# Reshaping an antibody Fv against a 4Fe-4S ferredoxin domain

The starting design was a 222-residue antibody Fv set against helices and loops of a 4Fe-4S ferredoxin iron-sulfur binding domain protein from Thermoprotei. All structures and binding changes described here were computed, not measured.

Target sequence: MEPRAEATRCVHCGFCEMVCPTYRLYRMRHYGPRGRLHIIANSDGLLSGEAYRSVMTCLACGACDTQCPAGIKIAEVIRGFKAELVKRALR

Starting design: VH: QVQLVQSGAEVKKPGSSVKVSCKASGYTFKYSPIHWVRQAPGQGLEWIGYIFPYYNYTEYNQKFKDKATITADESTNTAYMELSSLRSEDTAVYYCAREHGALDYWGQGTLVTVSS VL: DIQMTQSPSTLSASVGDRVTITCSASSSVDYVHWYQQKPGKAPKLLIYTASRRASGVPARFSGSGSGTEFTLTISSLQPDDFATYYCHQDFSYPFTFGQGTKVEVK

The predicted pose of the binder on its target:
């Protein structure tokens, strides 16, 4: 899947946030699923600062996937995008 | 058509309490948070807190933690906010609003006036 | 707490004018929402997630920005657009609104 295209399907309803461990811990949308999807959808392939911390702190636990009304495989989208960031850092 | 209908205006004495209701229709009540926002006369908007009925989860602005209690009744699709120990500075219009992306539908507001 | 500061606080404009309102956050929020409020009425959602128009909102309303700086633009002001506008962040508790920008007739 293409992570940015899939992330754009998010309607920002927030249903996924209550089951996200990092959202519950940090109490900031940056560390929840819909915030991460927003960053990915608007990314040009590189992240720095707060946006990088948002994406990279995702535990990839998959709890949010069953809660998405749009059927987005959120963990897979975030995992795929993290893999792209890591590959760029190793080059 | 999403609709939020609030209870009517209240005039209260200092030290009393008031419970404002917000009846929702046109969507599945439990799947969207209901927020409470106040607006004192001539002032801007101030977030009080929300309830997410599906999760039975509430969150409060710390400023209002000891002032407001937010609840919901899924059997009647109604959210409530109770304000305790009322003071004159609690005089405001209180709005409920549904969250879906943002606060996309608002109730008509409930004026609570606190005077002796 | 993240403070949202709008500029200007009051704006005088004529029908047909291009109106720009700015919203500045004290720390990064990635996006804001914009609301319109007329006297005696509840706020109405105009723009969410910085740039998406809410259902039924005319195309003359647009939003942009990221991080700490956001704008709401009305490309050609109409009589119905004289109102107070608020930006809102819902990234970090407590959620906060800007102080408002009143757009009034010149």
């Amino acid at each position: 899947m293409e992570p940015r295209a899939e992330a754009t399907r998010c309607v920002h309803c927030g249903f996924c946030e209550m089951v996200c461990p990092t959202y519950r811990l940090y109490r900031m949308r940056h560390y929840g699923p819909r915030g991460r999807l927003h960053i990915i959808a608007n990314s040009d392939g590189l992240l720095s600062g707060e946006a990088y911390r948002s994406v990279m702190t995702c535990l990839a636990c998959g709890a949010c996937d069953t809660q998405c009304p749009a059927g987005i495989k959120i963990a897979e989208v975030i995992r795929g995008f993290k893999a792209e960031l890591v590959k760029r850092a190793l080059r | 058509q999403v609709q939020l209908v609030q209870s009517g205006a209240e005039v209260k004495k200092p030290g009393s309490s008031v419970k404002v209701s917000c009846k929702a229709s046109g969507y599945t009540f439990k799947y969207s948070p209901i927020h409470w926002v106040r607006q004192a006369p001539g002032q801007g908007l101030e977030w009080i807190g929300y309830i997410f009925p599906y999760y039975n989860y509430t969150e409060y602005n710390q400023k209002f933690k000891d002032k407001a209690t937010i609840t919901a009744d899924e059997s009647t699709n109604t959210a409530y906010m109770e304000l305790s120990s009322l003071r004159s500075e609690d005089t405001a219009v209180y709005y409920c609003a549904r969250e879906h992306g943002a606060l996309d539908y608002w109730g008509q507001g409930t004026l609570v006036t606190v005077s002796s | 707490d993240i403070q949202m500061t709008q500029s200007p606080s009051t704006l005088s404009a004529s029908v047909g004018d291009r109106v720009t309102i700015t919203c500045s956050a004290s720390s990064s929020v990635d996006y804001v929402h914009w609301y319109q409020q007329k006297p005696g009425k509840a706020p109405k959602l105009l723009i969410y997630t910085a740039s998406r128009r809410a259902s039924g909102v005319p195309a003359r309303f647009s939003g942009s920005g990221s991080g700490t700086e956001f704008t709401l633009t009305i490309s050609s002001l109409q009589p119905d657009d004289f109102a107070t506008y608020y930006c809102h962040q819902d990234f970090s508790y407590p959620f906060t609104f800007g102080q408002g920008t009143k757009v009034e007739v010149k």

Heavy and light chain residues carry the prefixes H: and L:, numbered sequentially along each chain; target residues have no prefix.

The heavy chain laid aromatic side chains over F15 and M18, while CDR-H3 met the target loop at H12 and C13. The light chain covered the loop from R27 to H30 and also touched H12, Y23 and H38. Three salt bridges joined the partners: H:E59 to R27, H:E99 to R34 and L:D90 to R29. Each variant was made from, and compared with, the best design up to that point, called the working design.

## 1. Positions H:55, H:101 and L:93

H:Y55->F/H:G101->W/L:Y93->G left the predicted hold on the target much looser, with no reliable pose. In CDR-H2, H:Y55 had packed against F15, M18 and V19 and hydrogen-bonded to Q67 and the F15 backbone. H:G101 had made a backbone hydrogen bond with H12, and L:Y93 had bonded to Y23 and lain against R27. Missing hydroxyls, a missing ring or crowding by tryptophan could each have contributed.

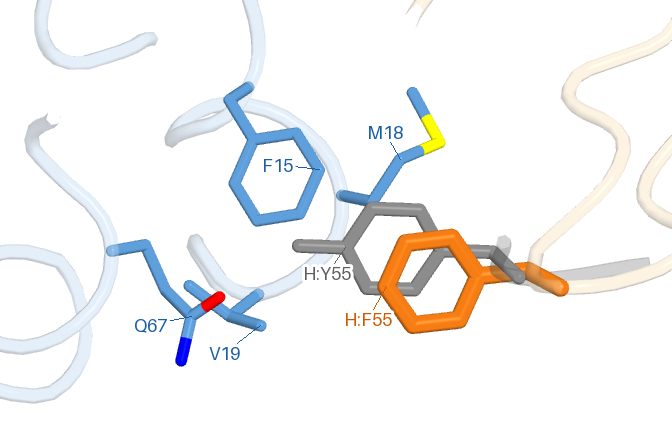
H:Y55->F, overlaid on the earlier pose near F15, M18, V19 and Q67, with the old side chain gray, the new one orange and target residues blue. These views use one predicted model apiece and draw its polar contacts as dashes; the discussion ignores those that don't recur across predictions.

## 2. Positions H:57 and L:93

Were H:Y57->R/L:Y93->E adopted, the target would be expected to be held far more weakly. The complex could not be placed with confidence. H:Y57, in CDR-H2, had rested on M18 and R24, so arginine probably brought like charges together. The loss of the L:Y93 ring from R27 was a second possible cause.

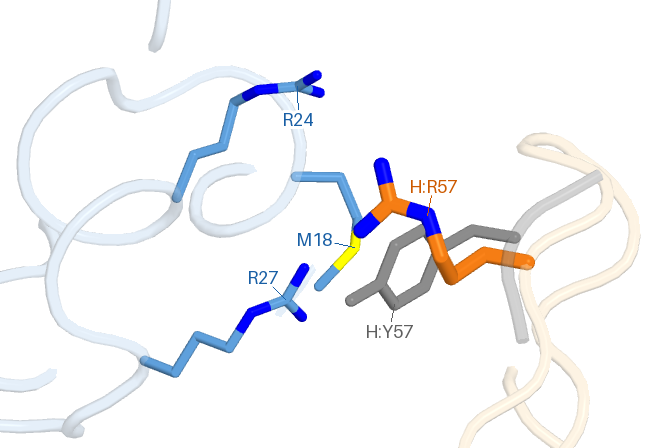
H:Y57->R beside M18, R24 and R27.

## 3. Position H:100

With H:H100->R in place, the binder was predicted to bind worse, and its pose became uncertain. This CDR-H3 histidine had packed on C13. I would infer that a long, charged side chain suited that largely nonpolar spot less well than a ring.

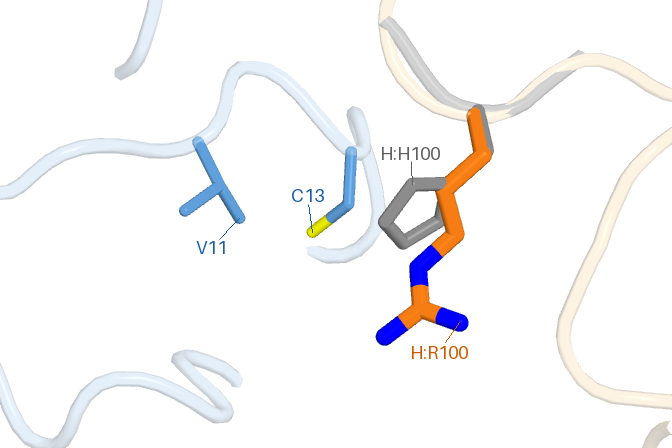
H:H100->R beside V11 and C13.

## 4. Positions H:31, H:57 and H:101

The call for H:Y31->Q/H:Y57->N/H:G101->F was a steep fall in predicted binding. No dependable pose emerged. Two smaller amides replaced the rings that had covered F15 (from CDR-H1) and M18 and R24. Meanwhile, phenylalanine added bulk where glycine had brought its backbone up to H12. These effects could not be separated.

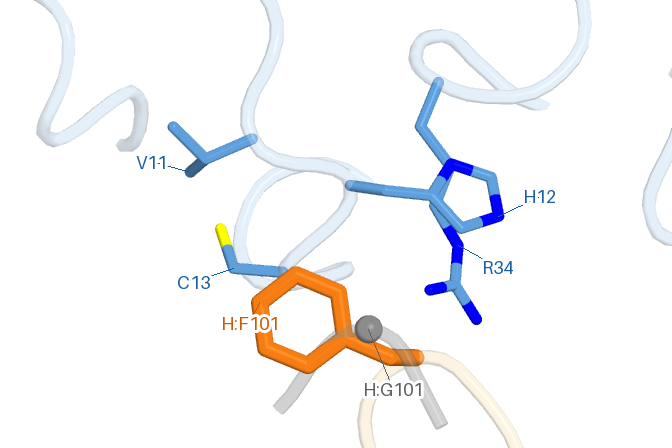
H:G101->F near V11, H12, C13 and R34.

## 5. Position L:91

L:F91->D loosened the modelled hold. This CDR-L3 phenylalanine had packed on R29 and H30. Aspartate kept the backbone bond to R29, still touched H30 and added hydrogen bonds to both, but no longer packed on R29. Elsewhere, L:Y31 and L:F95 moved against R29, while L:D90 lost its packing there and H:Y55 left V19. The new polar contacts apparently did not repay the loss of the ring, perhaps because burying a carboxylate is costly.

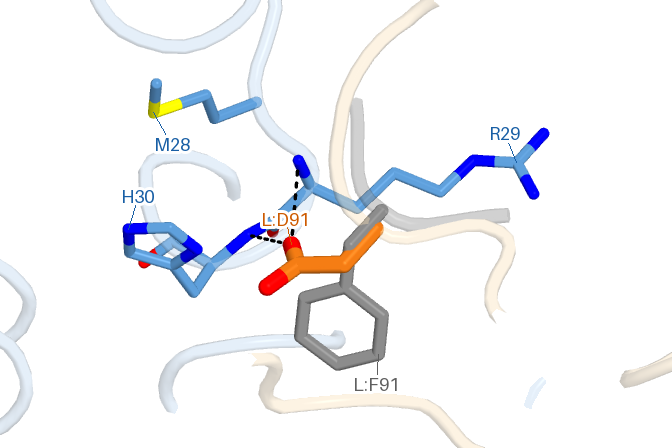
L:F91->D beside M28, R29 and H30.

## 6. Positions H:57, H:59 and L:52

Adopting H:Y57->I/H:E59->T/L:R52->G would, by prediction, weaken the hold greatly. No clear pose was found. Threonine could not reproduce the salt bridge from H:E59 to R27, and isoleucine offered M18 and R24 a branched chain in place of a flat ring. L:R52, in CDR-L2, had only grazed C10, V11 and H12, making the heavy chain replacements the likelier suspects.

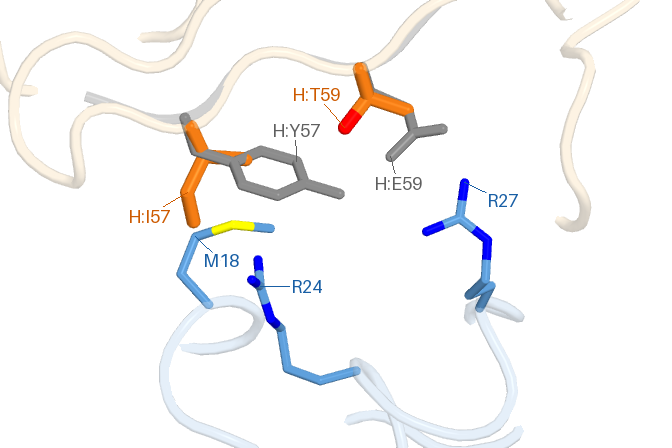
H:Y57->I/H:E59->T, overlaid on the earlier pose near M18, R24 and R27.

## 7. Positions H:55, H:59 and H:99

Carrying H:Y55->F/H:E59->Q/H:E99->Q, the binder was expected to bind much worse, and it had no settled pose. These replacements preserved shape fairly well but removed the H:Y55 hydroxyl and the charges paired with R27 and R34. Together they suggested that shape alone was insufficient on this arginine-rich surface.

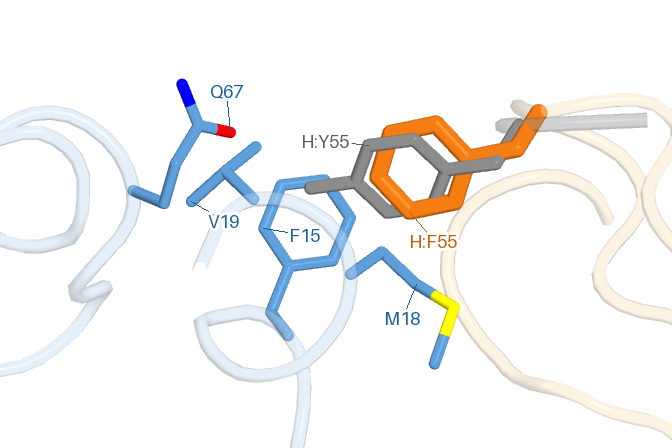
H:Y55->F, superimposed on the earlier pose beside F15, M18, V19 and Q67.

## 8. Positions H:31 and H:57

For H:Y31->M/H:Y57->F, computed binding was sharply down, and the pose was unreliable. Methionine replaced the ring on F15 with a flexible chain, while phenylalanine removed only a hydroxyl near M18 and R24. Both earlier contacts had been packing contacts, and they did not readily explain so large a loss.

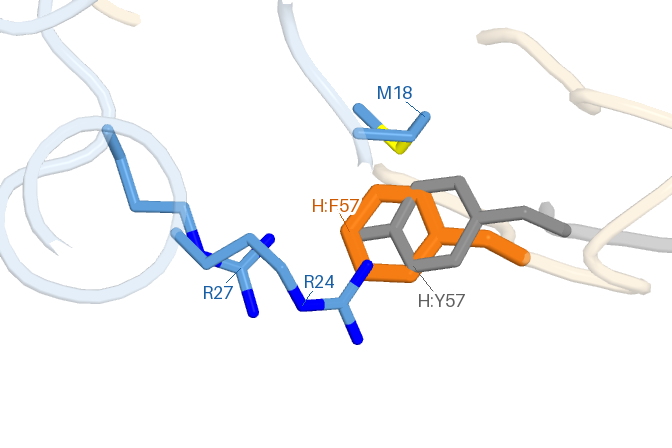
H:Y57->F beside M18, R24 and R27.

## 9. Positions L:92 and L:95

L:S92->D/L:F95->Y tightened the predicted hold, and this variant became the working design. Both CDR-L3 residues had previously just brushed the target. Now L:D92 packed on M28 and L:Y95 hydrogen-bonded to R29. L:Y31 also gained a bond to R29, although L:D90 lost its packing there. An added hydroxyl and negative charge plausibly suited this basic loop, but neither was tested alone.

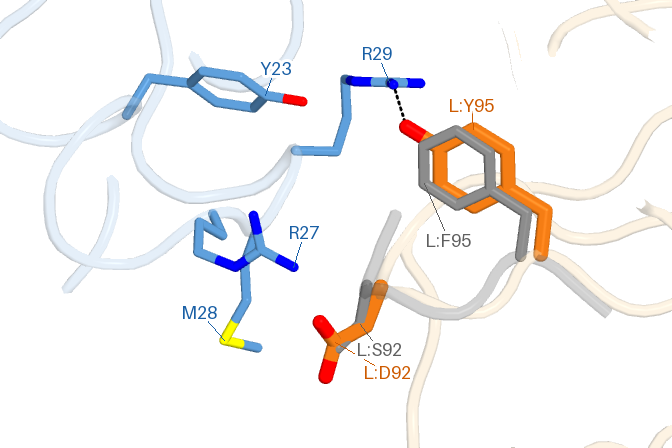
L:S92->D/L:F95->Y near Y23, R27, M28 and R29.

## 10. Position H:57

If H:Y57->R were adopted alone, the predicted hold would be far weaker. The model gave no trustworthy pose. Here the replacement from variant 2 was isolated, and it sufficed for a large loss. Exchanging the ring on M18 and R24 for a positive charge probably caused repulsion from R24 and nearby R27.

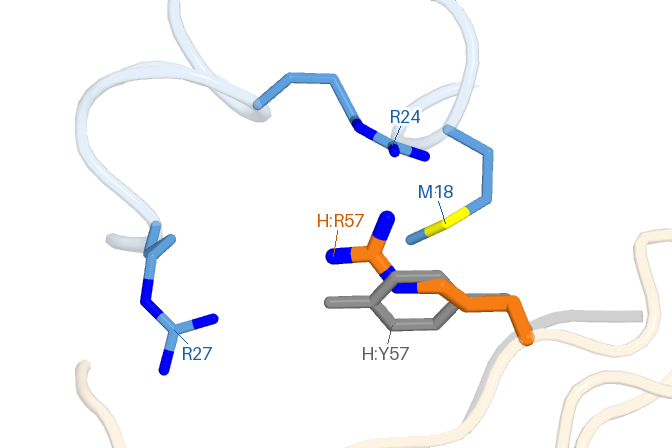
H:Y57->R, overlaid on the earlier pose beside M18, R24 and R27.

## 11. Positions H:55 and H:101

With H:Y55->D/H:G101->D, the binder was computed to bind far worse and could not be confidently positioned. One aspartate replaced a tyrosine that had covered F15 and M18 and bonded to Q67 and the F15 backbone. The other replaced the glycine against H12. Negative charge seemed no general remedy, since neither position had been paired with an arginine.

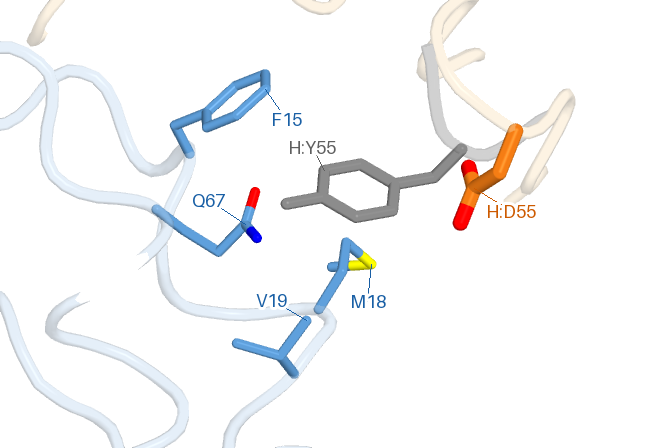
H:Y55->D, overlaid on the earlier pose near F15, M18, V19 and Q67.

## 12. Position H:33

The verdict on H:P33->Y was a rise in predicted binding, and it was carried into the working design. This CDR-H1 proline had made no lasting contact. Tyrosine hydrogen-bonded to E17 and Y23 and packed on M18, apparently filling unused space with a ring and a well-placed hydroxyl. Around it, H:Y50 bonded to Y23, H:E99 gained a salt bridge to R29, and H:H100 packed on C13. The gain came even though H:Y54 and H:Y55 lost their contacts with F15.

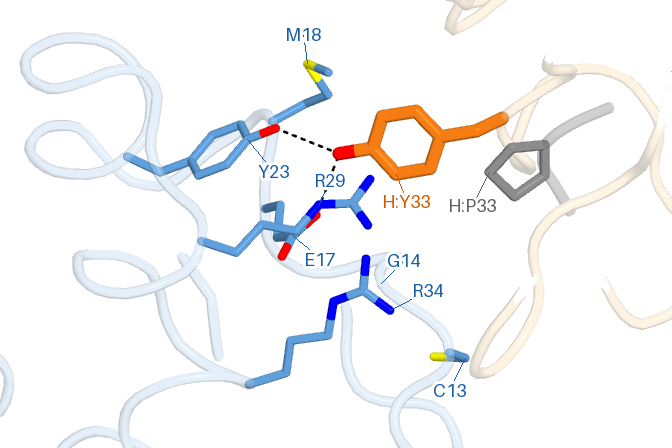
H:P33->Y among C13, G14, E17, M18, Y23, R29 and R34.

## 13. Positions H:33 and L:49

H:Y33->A/L:T49->R left the modelled hold much looser and the pose unresolved. Alanine could not supply the tyrosine's contacts with E17, M18 and Y23. In CDR-L2, a bulky arginine replaced the threonine packed on H12. Giving up the tyrosine probably mattered, though crowding may have added to the loss.

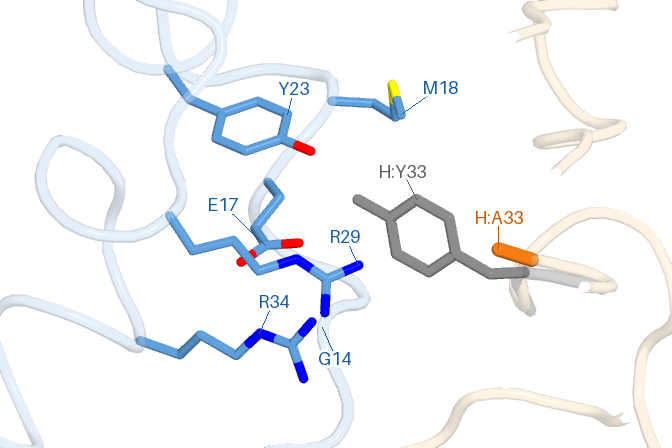
H:Y33->A, overlaid on the earlier pose near E17, M18 and Y23.

## 14. Positions H:57, H:101 and L:95

Had H:Y57->D/H:G101->N/L:Y95->W been adopted, the target would have been held much more weakly, according to the prediction. H:D57 stayed on M18 and gained a salt bridge to R27. However, H:N101 merely packed on H12, without glycine's backbone bond, and L:W95 kept the packing on R29 but lost the hydrogen bond. H:Y50 also lost its bond to Y23. Those losses may have outweighed the new charge pair.

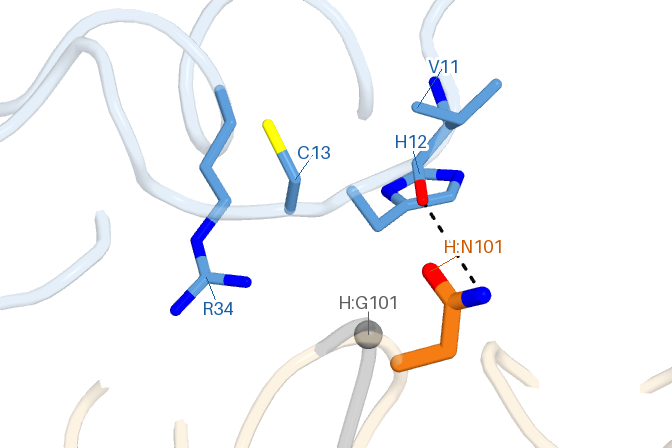
H:G101->N near V11, H12, C13 and R34.

## 15. Positions H:33, H:59 and L:92

With H:Y33->E/H:E59->D/L:D92->Q in place, the binder was expected to bind far worse, with no convincing pose. Glutamate put a negative charge where tyrosine had bonded to E17 and Y23, probably repelling E17. The shorter H:D59 may have struggled to reach R27, and L:Q92 removed a charge from the residue lying on M28.

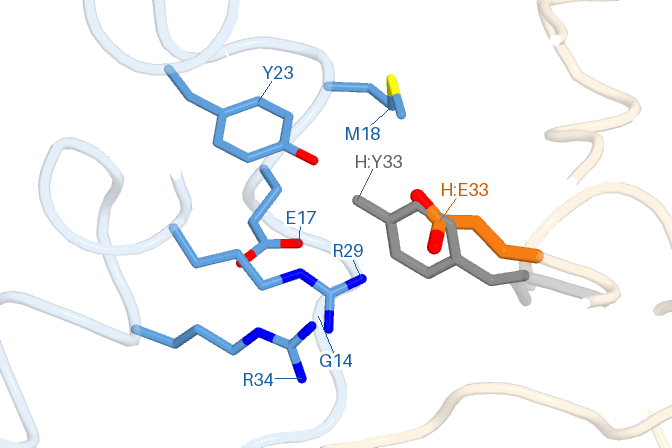
H:Y33->E, superimposed on the earlier pose near E17, M18 and Y23.

## 16. Positions H:52, H:57 and H:100

For H:F52->I/H:Y57->E/H:H100->Y, predicted binding was up, and all three entered the working design. In CDR-H2, H:I52 and H:E57 both kept their predecessors' packing on M18, and the glutamate added a salt bridge to R24. H:Y100 extended the histidine's contacts with C13 and F15 to V11. H:Y33 lost its packing on M18, and H:Y50 its bond to Y23. Charge pairing and a broader ring were plausible benefits, but the credit belonged to the set.

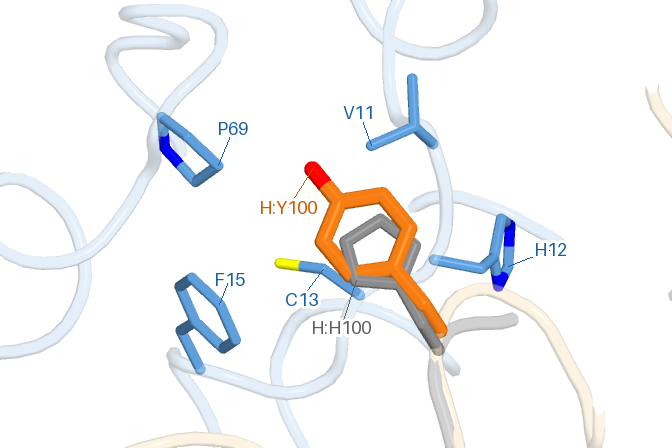
H:H100->Y near V11, H12, C13, F15 and P69.

## 17. Position L:95

L:Y95->D loosened the predicted hold. Tyrosine had packed on R29, whereas aspartate made no persistent target contact, probably being too short to reach the arginine. New hydrogen bonds from H:Y50 to R27 and L:Y93 to Y23 did not compensate.

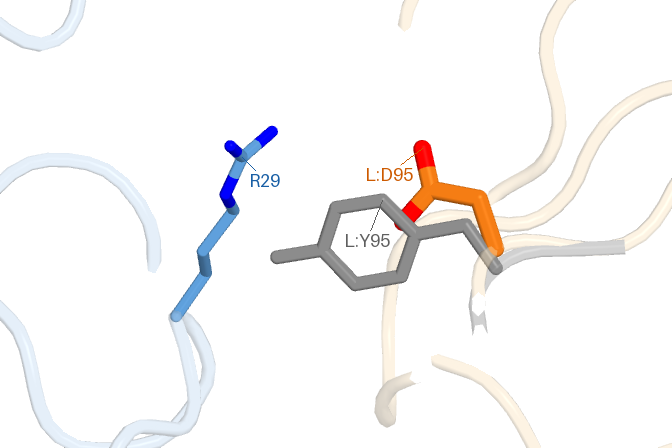
L:Y95->D beside R29.

## What this target wants from a binder

The best design was variant 16, carrying H:P33->Y/H:F52->I/H:Y57->E/H:H100->Y/L:S92->D/L:F95->Y. Its predicted binding was far better than that of the start, and its interface was modelled with confidence.

Final design: VH: QVQLVQSGAEVKKPGSSVKVSCKASGYTFKYSYIHWVRQAPGQGLEWIGYIIPYYNETEYNQKFKDKATITADESTNTAYMELSSLRSEDTAVYYCAREYGALDYWGQGTLVTVSS VL: DIQMTQSPSTLSASVGDRVTITCSASSSVDYVHWYQQKPGKAPKLLIYTASRRASGVPARFSGSGSGTEFTLTISSLQPDDFATYYCHQDFDYPYTFGQGTKVEVK

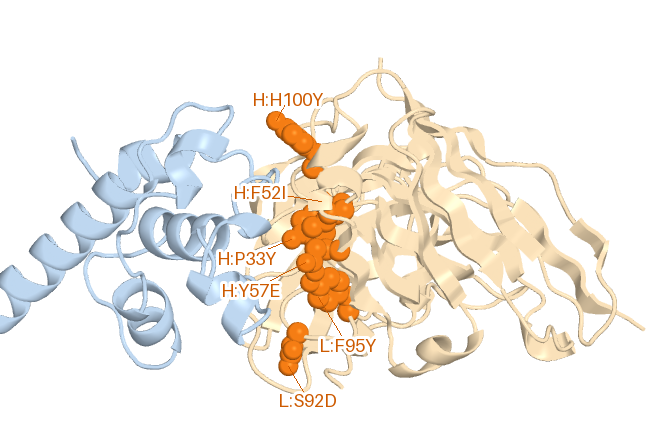
The whole final complex, with the target pale blue, the binder pale orange and the side chains differing from the start as orange spheres.

The predictions favored nonpolar cover for V11, C13, F15 and M18, supplied by H:Y31, H:I52, H:Y55 and H:Y100. Tyrosine at H:33, bonding to E17 and Y23, was the one gain traced to a single replacement. Glycine at H:101 kept a backbone bond to H12; every variant with a larger residue there fared much worse, though always alongside other replacements.

The target's arginines favored acids that could reach them: H:E57 for R24, H:E99 for R29 and R34, and L:D90 for R29. The same basic stretch also favored rings, with L:F91 on M28 and H30, L:Y93 on R27 and L:Y95 on R29, alongside L:D92 on M28.

The clearest things to avoid, by these predictions, were arginine at H:57 or H:100 and aspartate in place of the rings at L:91 or L:95. Added negative charge appeared useful only where it preserved the packing.